The target is a putative nickel-responsive regulator from Hyphomicrobiales.

Target sequence: MQRITMTLDGELMDELDRFIAARGYQNRSEAMRDLVRAGLQREREDASAAPAAEAPTCMAALVYVYDHHIRELSKRLAHTHHDHHDLSVATLHVHLDHDSCMEVAVLRGDTAAVRHLSEHVIAERGVRHGRLVTIPVDLRSEQHAHGEHSHHHQHAYVKEAG

Starting minibinder: SDRHMTITVDLKKNKDGTADLKIRMDDGDDEEEVSMTVPLDESLSESKIMNVVEDVIMFYLKQ

Co-folded model of the target and the binder:
Amino acid sequence: MQRITMTLDGELMDELDRFIAARGYQNRSEAMRDLVRAGLQREREDASAAPAAEAPTCMAALVYVYDHHIRELSKRLAHTHHDHHDLSVATLHVHLDHDSCMEVAVLRGDTAAVRHLSEHVIAERGVRHGRLVTIPVDLRSEQHAHGEHSHHHQHAYVKEAG
Amino acid sequence: SDRHMTITVDLKKNKDGTADLKIRMDDGDDEEEVSMTVPLDESLSESKIMNVVEDVIMFYLKQ
């Protein structure tokens, strides 16, 4: 048996009562049941869809389609990628037809920054079919010598879930 | 206002792999109760259920 006790102040009580009224619930019990059921369902869905915890660093692929004849859009997309060039690894650009291009941006870095950039791009007016796939990694700087020279390399090590 | 509500959440694990969740809400004037049975599995452990309930009550309502 587990038990917790909480105290809601008047502000939270007012918020609950506003929620009840706005949604047409008959009483607090009906509202609480729905809130809890929805919260439990979200938790179950999140666990199923994303079984691994997000790593702080990732590799990612951002895919989207846009109309290359809209010069303002093309300029804004190019500017956005330039401003975040520290996240960009490579970009693939494919002409689909006279009007449309598909672009695949390979990104690397802080997962929150990658998601933020990706959300910005996907939200651009004229961008369609935006999708981000992330792969958790560890980034490590390594130093090794080749002949007379010393090199610094950054390696991405894919993290396995758990 | 100095109004407040006390919410007590009880969770009892059953032998059949479910848990009984009971939520009591008492504002000094009225008391209401919600009861439901929740299946347990890897996605919803006892502690996760209690965390969700607490988050729903304390944090989602403040949005």

All structures and binding outcomes here come from computation, not from measurement.

The first mutant edits the binder with M25K, P39K and Y60I, and its predicted affinity is far lower than that of the parent, the starting design. In the binder's second strand, M25 lies against target R28 and M32. Lysine hydrogen-bonds to target S29, but gives up M32 and puts a positive charge beside R28, probably a poor trade. K39 keeps the backbone hydrogen bond to target R44, and I60, in the helix, gains nonpolar contacts with target L16, F19 and L35. The parent stays.

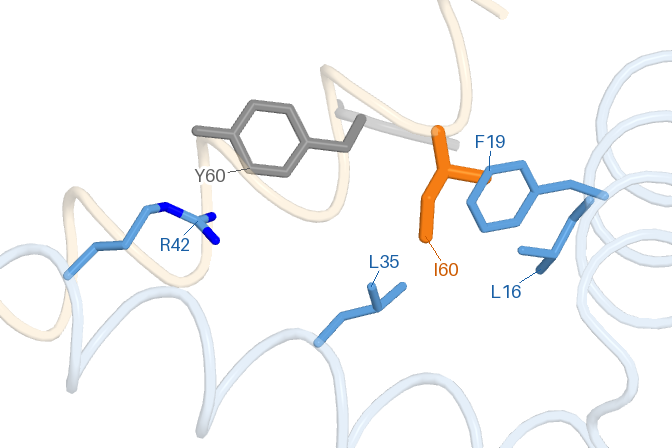
Y60I near target L16, F19, L35 and R42, with the old side chain gray, the new one orange and target residues blue. Dashes in these pictures mark polar contacts in a single prediction; the text goes by what most predictions agree on, which may be fewer bonds.

Combining R3Q, L11P, M25K and K48S is predicted to destabilize the complex severely. The mutant cannot be placed reliably, so only the parent's contacts offer clues. Binder R3 and K48 form salt bridges with target D14 and E43, which neutral replacements cannot keep. Binder L11 pairs its backbone with target Q2, and proline, lacking an amide hydrogen, could disrupt that pairing.

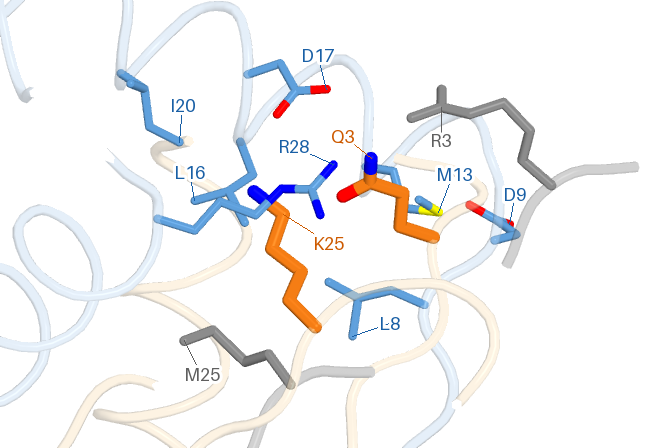
R3Q and M25K, laid onto the parent's pose, near target M13, D17 and R28.

With I7V, K12T and S47N, computed binding goes up. Position 7 sits in the binder's first strand, which runs alongside a target strand. Valine preserves the backbone bond to target M6 and the contact with L8, and adds side-chain contact with M6; its compact, branched shape suits a sheet. Positions 12 and 47 only graze the target before and after, while binder E46 gains a hydrogen bond to target Q2. No edit can take sole credit, and all three pass into the new parent.

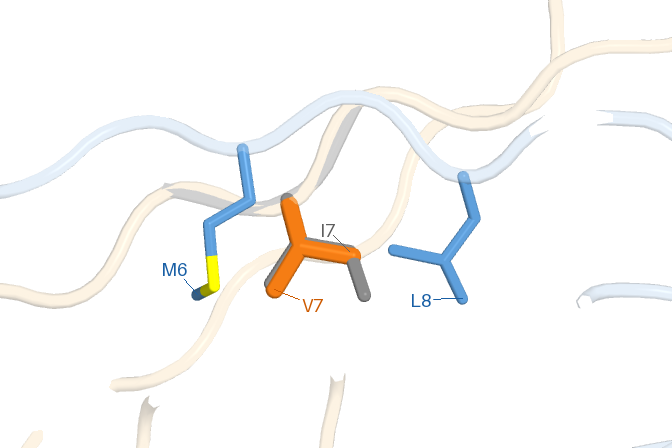
I7V beside target M6 and L8, with the old binder laid onto the new pose.

The set V9F, D10A, R24P and M58A is computed to be highly unfavorable. F9 holds target I4 much as valine does, but A10 loses the salt bridge to target R3, and A58 no longer reaches target M6 and L12 from the helix. Proline removes a positive charge near target R3, yet may distort the binder's second strand.

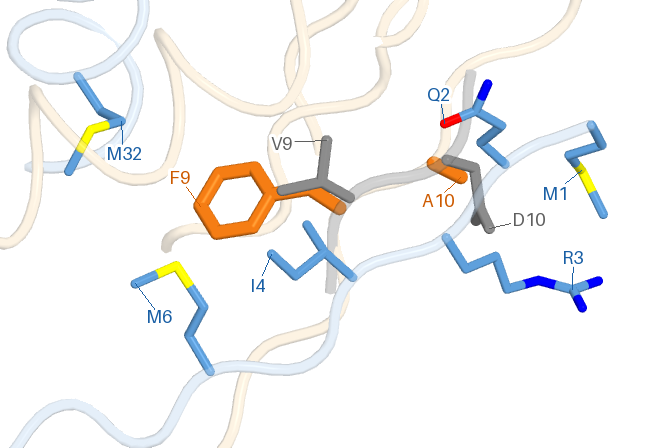
V9F and D10A with target M1, Q2, R3, I4, M6 and M32.

Predicted affinity is also much lower for V9E, M58L and K62Q. E9 keeps the backbone pairing, but sets a carboxylate against nonpolar target I4 and M6, where shedding water is likely costly. In the helix, L58 lets go of target M6 and L12, and Q62 loses L12 too.

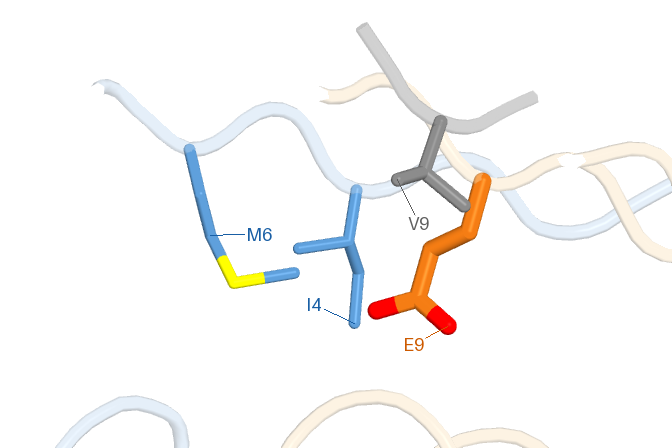
V9E beside target I4 and M6.

A mutant carrying M25R, E33D, K48D and Q63M is predicted to be very harmful to binding. R25 retains target M32 and hydrogen-bonds to S29, but, like lysine, brings positive charge up to target R28, so repulsion is a plausible shared cause. D33 loses a backbone hydrogen bond to target S29, and D48 loses the salt bridge to target E43. Position 63 stays clear of the target.

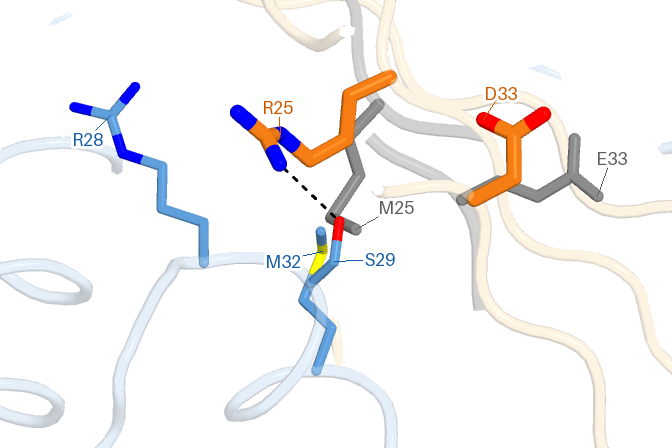
M25R and E33D near target R28, S29 and M32, with the old binder laid onto the new pose.

Next come E54L, L61V and Q63M, and computed binding goes down. In this parent, binder L61 spans a nonpolar patch of target L12, L16, F19 and L35, of which valine reaches only L12. L54 shifts from target M6 to I4, and M63 picks up target F19. With contacts both gained and lost along the helix, the cause is unclear.

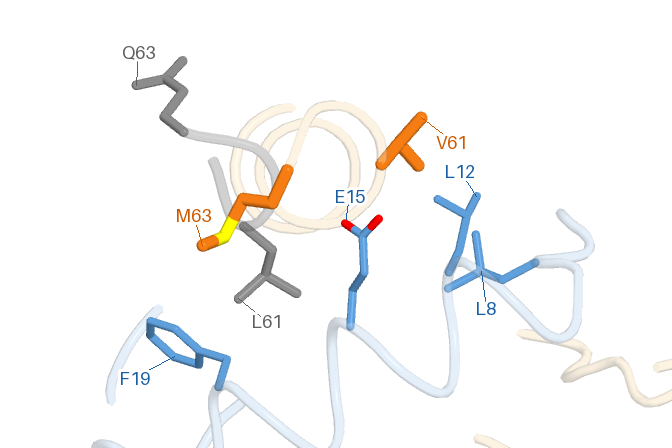
L61V and Q63M near target L8, L12, E15 and F19, with the old binder laid onto the new pose.

Together, L11V, V34Y, F59Y and L61Q are computed to be unfavorable. In the binder's third strand, V34 nestles against target S29, M32 and R33, whereas tyrosine touches only R33 and may be too bulky. Q61 keeps only target L12 and brings a polar amide to a greasy surface. V11 preserves the backbone pairing, and position 59 remains off the interface.

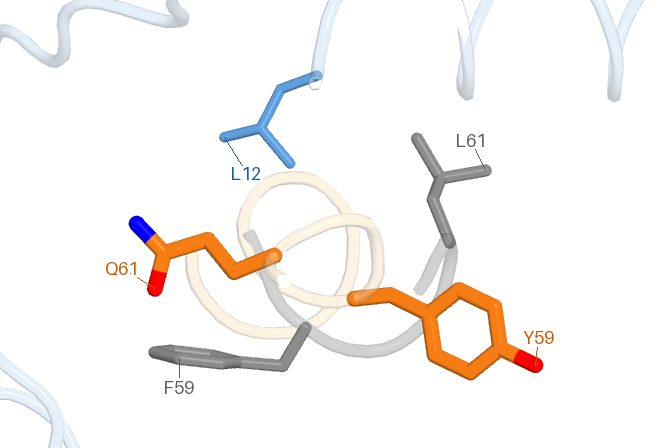
L61Q and F59Y with target L12, the old binder laid onto the new pose.

Predicted affinity is lower with V7M, D10S, T12Y and N51V. Methionine reaches target M32 but loses valine's side-chain contact with M6. S10 replaces the salt bridge to target R3 with a hydrogen bond, probably a weaker link. Positions 12 and 51 contribute little contact either way.

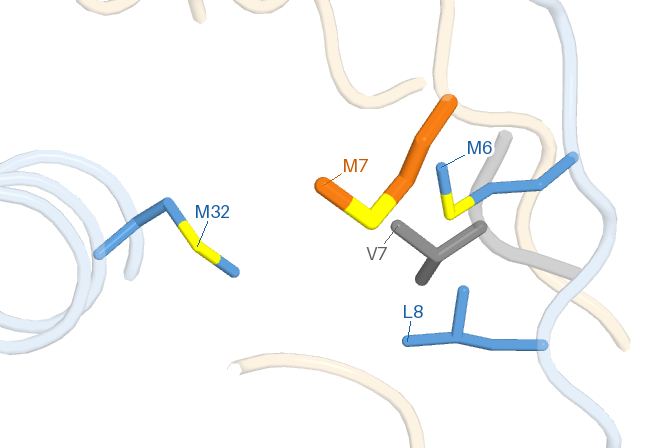
V7M among target M6, L8 and M32.

The edits D41T, S43A, I57V and Y60G are predicted to be harmless, leaving binding about level, and the parent is kept. V57 meets the same target M6, L8 and M32 as isoleucine, and A43, like serine, only skims the target. T41 loses a loop salt bridge to target R44, and G60 loses target L35. Both contacts seem dispensable here, although opposing effects could cancel.

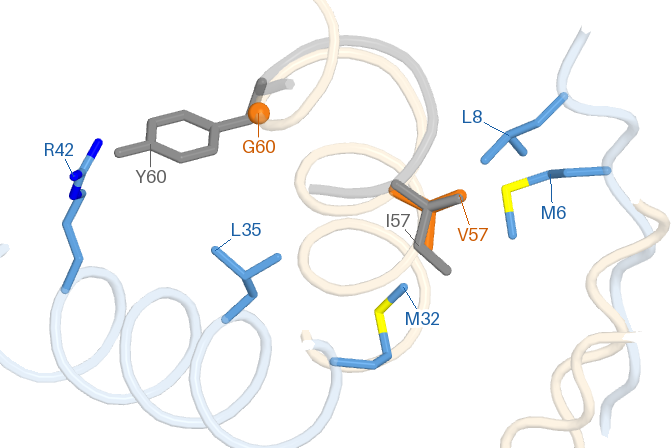
I57V and Y60G with target M6, L8, M32, L35 and R42.

Making R3Q, I23V and Y60F is predicted to destabilize the complex. Q3 keeps the backbone bond to target G10 and the contact with M13, but forfeits salt bridges to target D14 and D17, a likely cost. V23 still touches target M32. F60 spreads from target L35 onto L12, E15, L16 and F19, showing that broader contact need not improve a prediction.

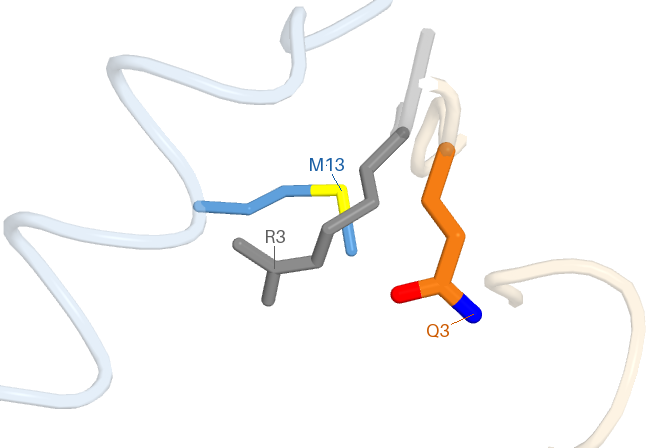
R3Q beside target M13, with the old binder laid onto the new pose.

Computed binding is essentially unchanged by S45A, K48D, V52I and D55Q, which are not carried forward. I52 stays against target L40 and E43, though it loses G39, and positions 45 and 55 make no lasting contact. D48 again gives up the salt bridge to target E43. Since that is tolerated here, the large drop in the earlier K48D mutant probably owes more to its other edits.

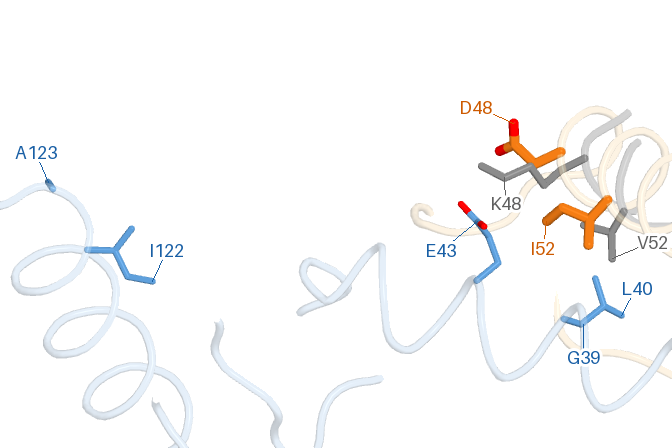
V52I and K48D near target G39, L40, E43, I122 and A123.

For D10Q, L21F, M58V and F59W, predicted affinity is lower. F21 reaches from the second strand to target V36 and L40, while W59 stays off the interface. Q10 loses the salt bridge to target R3, and V58 only brushes target M6 and L12. Both losses echo earlier mutants, suggesting a preference for an acid at 10 and a long side chain at 58.

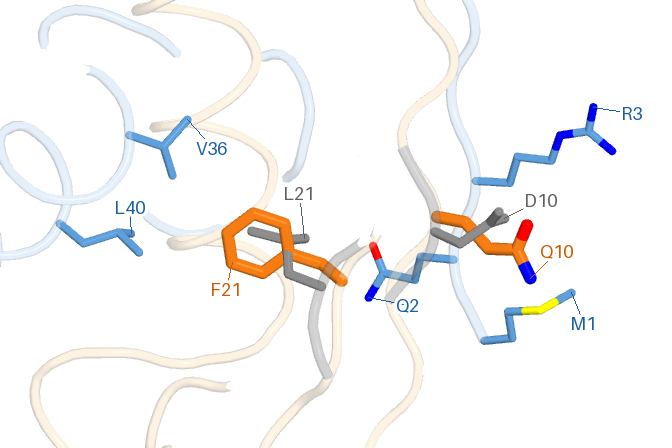
D10Q and L21F with target M1, Q2, R3, V36 and L40.

Introducing M5F, V53E, K62D and Q63K sends computed binding sharply down. F5 retains methionine's contacts with target L8, M13 and R28 and adds L16. E53 still touches target V36, but presses a charge against a nonpolar side chain, a likely penalty. D62 loses target L12, and K63 makes only glancing contact.

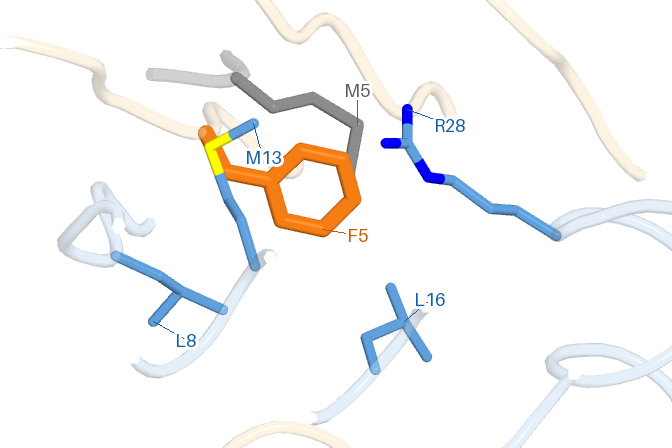
M5F among target L8, M13, L16 and R28.

The combination P39E, S43A, L61A and K62R is predicted to be helpful, and all four edits enter the new parent. E39 keeps the backbone bond to target R44, and its negative charge may suit that arginine better than the lysine tried earlier. A43 now rests against R44. R62 only grazes target L12, and A61 retains L12 alone, so leucine's wider contacts are evidently not essential. Meanwhile binder Y60 gains target F19, and binder E54 forms a salt bridge with target R125. The gain may come from this rearrangement, but no edit is isolated.

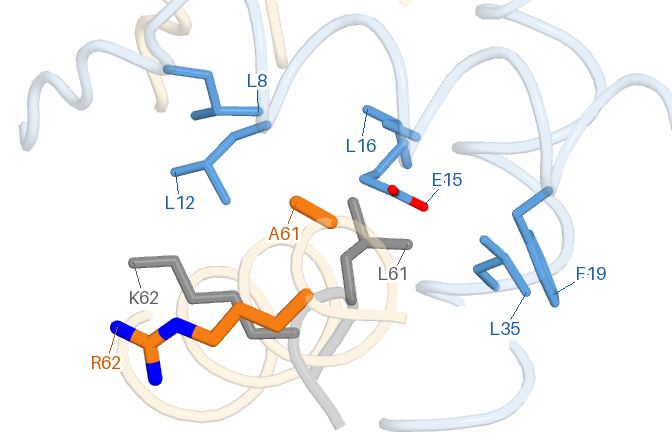
L61A and K62R near target L8, L12, E15, L16, F19 and L35.

Against this parent, L11Y, L44M, K48L and V56I are computed to be strongly unfavorable. Y11 keeps the backbone bond to target Q2, loop residue M44 keeps target L40, E43 and R44, and I56 extends from target L35 to V36 and G39. L48 loses the salt bridge to target E43, but that loss has been tolerated before. The contacts do not explain so large a drop.

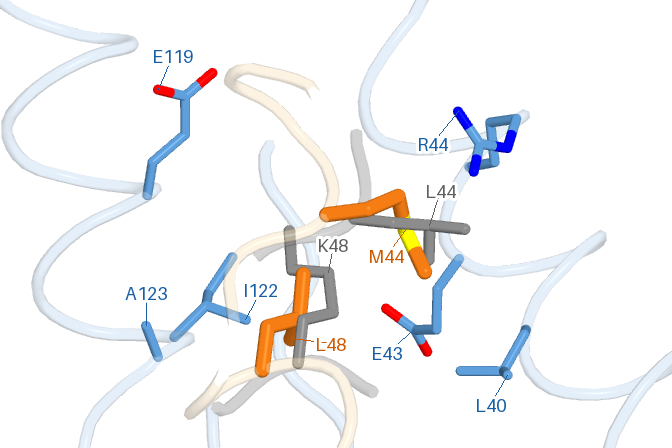
L44M and K48L near target L40, E43, R44, E119, I122 and A123.

The edits V9I, L11M, L44V and R62K are predicted to be harmful. Each new side chain keeps its predecessor's contacts, and M11 adds one with target Q2. Elsewhere, binder N47 loses a hydrogen bond to target Q2, and binder K48 parts from target E43. Small changes in shape may shift the fit, but the cause is uncertain.

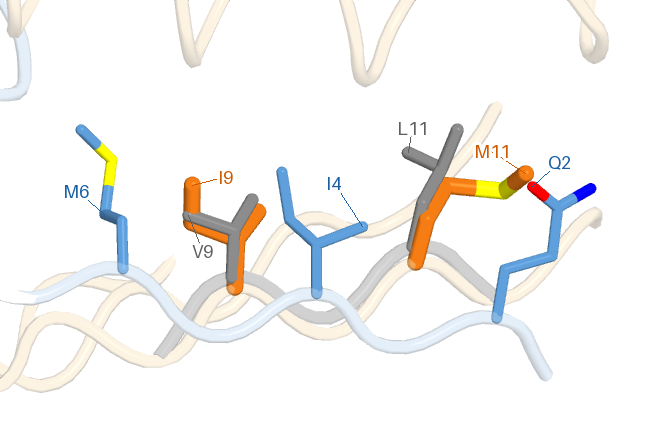
V9I and L11M beside target Q2, I4 and M6, with the old binder laid onto the new pose.

The best design overall carries I7V, K12T, P39E, S43A, S47N, L61A and K62R. Its modelled interface is confident, and its predicted affinity is higher than the starting design's.

Final sequence: SDRHMTVTVDLTKNKDGTADLKIRMDDGDDEEEVSMTVELDEALSENKIMNVVEDVIMFYARQ

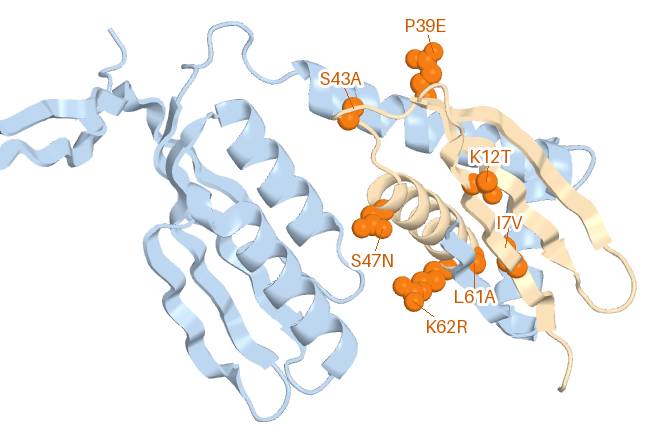
The final complex, with the target pale blue, the binder pale orange and side chains that differ from the start as orange spheres.

Because the edits come in groups, preferences at single positions are inferences. The predictions favor a binder strand whose positions 3, 5, 7, 9 and 11 pair by backbone with target G10, L8, M6, I4 and Q2, with methionine at 5, valine at 7 and 9, and leucine at 11. Beside this pairing, they favor arginine at binder position 3 for target D14, and aspartate at 10 for target R3.

Against the target's helices, they favor nonpolar binder side chains: M25 and V34 at target M32, L44 at target L40, V53 at target V36, and isoleucine or valine at 57 against target M6, L8 and M32. Methionine is best kept at 58, and the best design has E39 and A43 by target R44, along with A61 and R62 by target L12. The salt bridges from binder D41 and K48 appear optional.

The predictions disfavor positive charge at binder position 25, acids at the nonpolar sites 9 and 53, proline within the strands, and neutral replacements at 3 and 10. Larger side chains that add contacts do not reliably raise predicted affinity.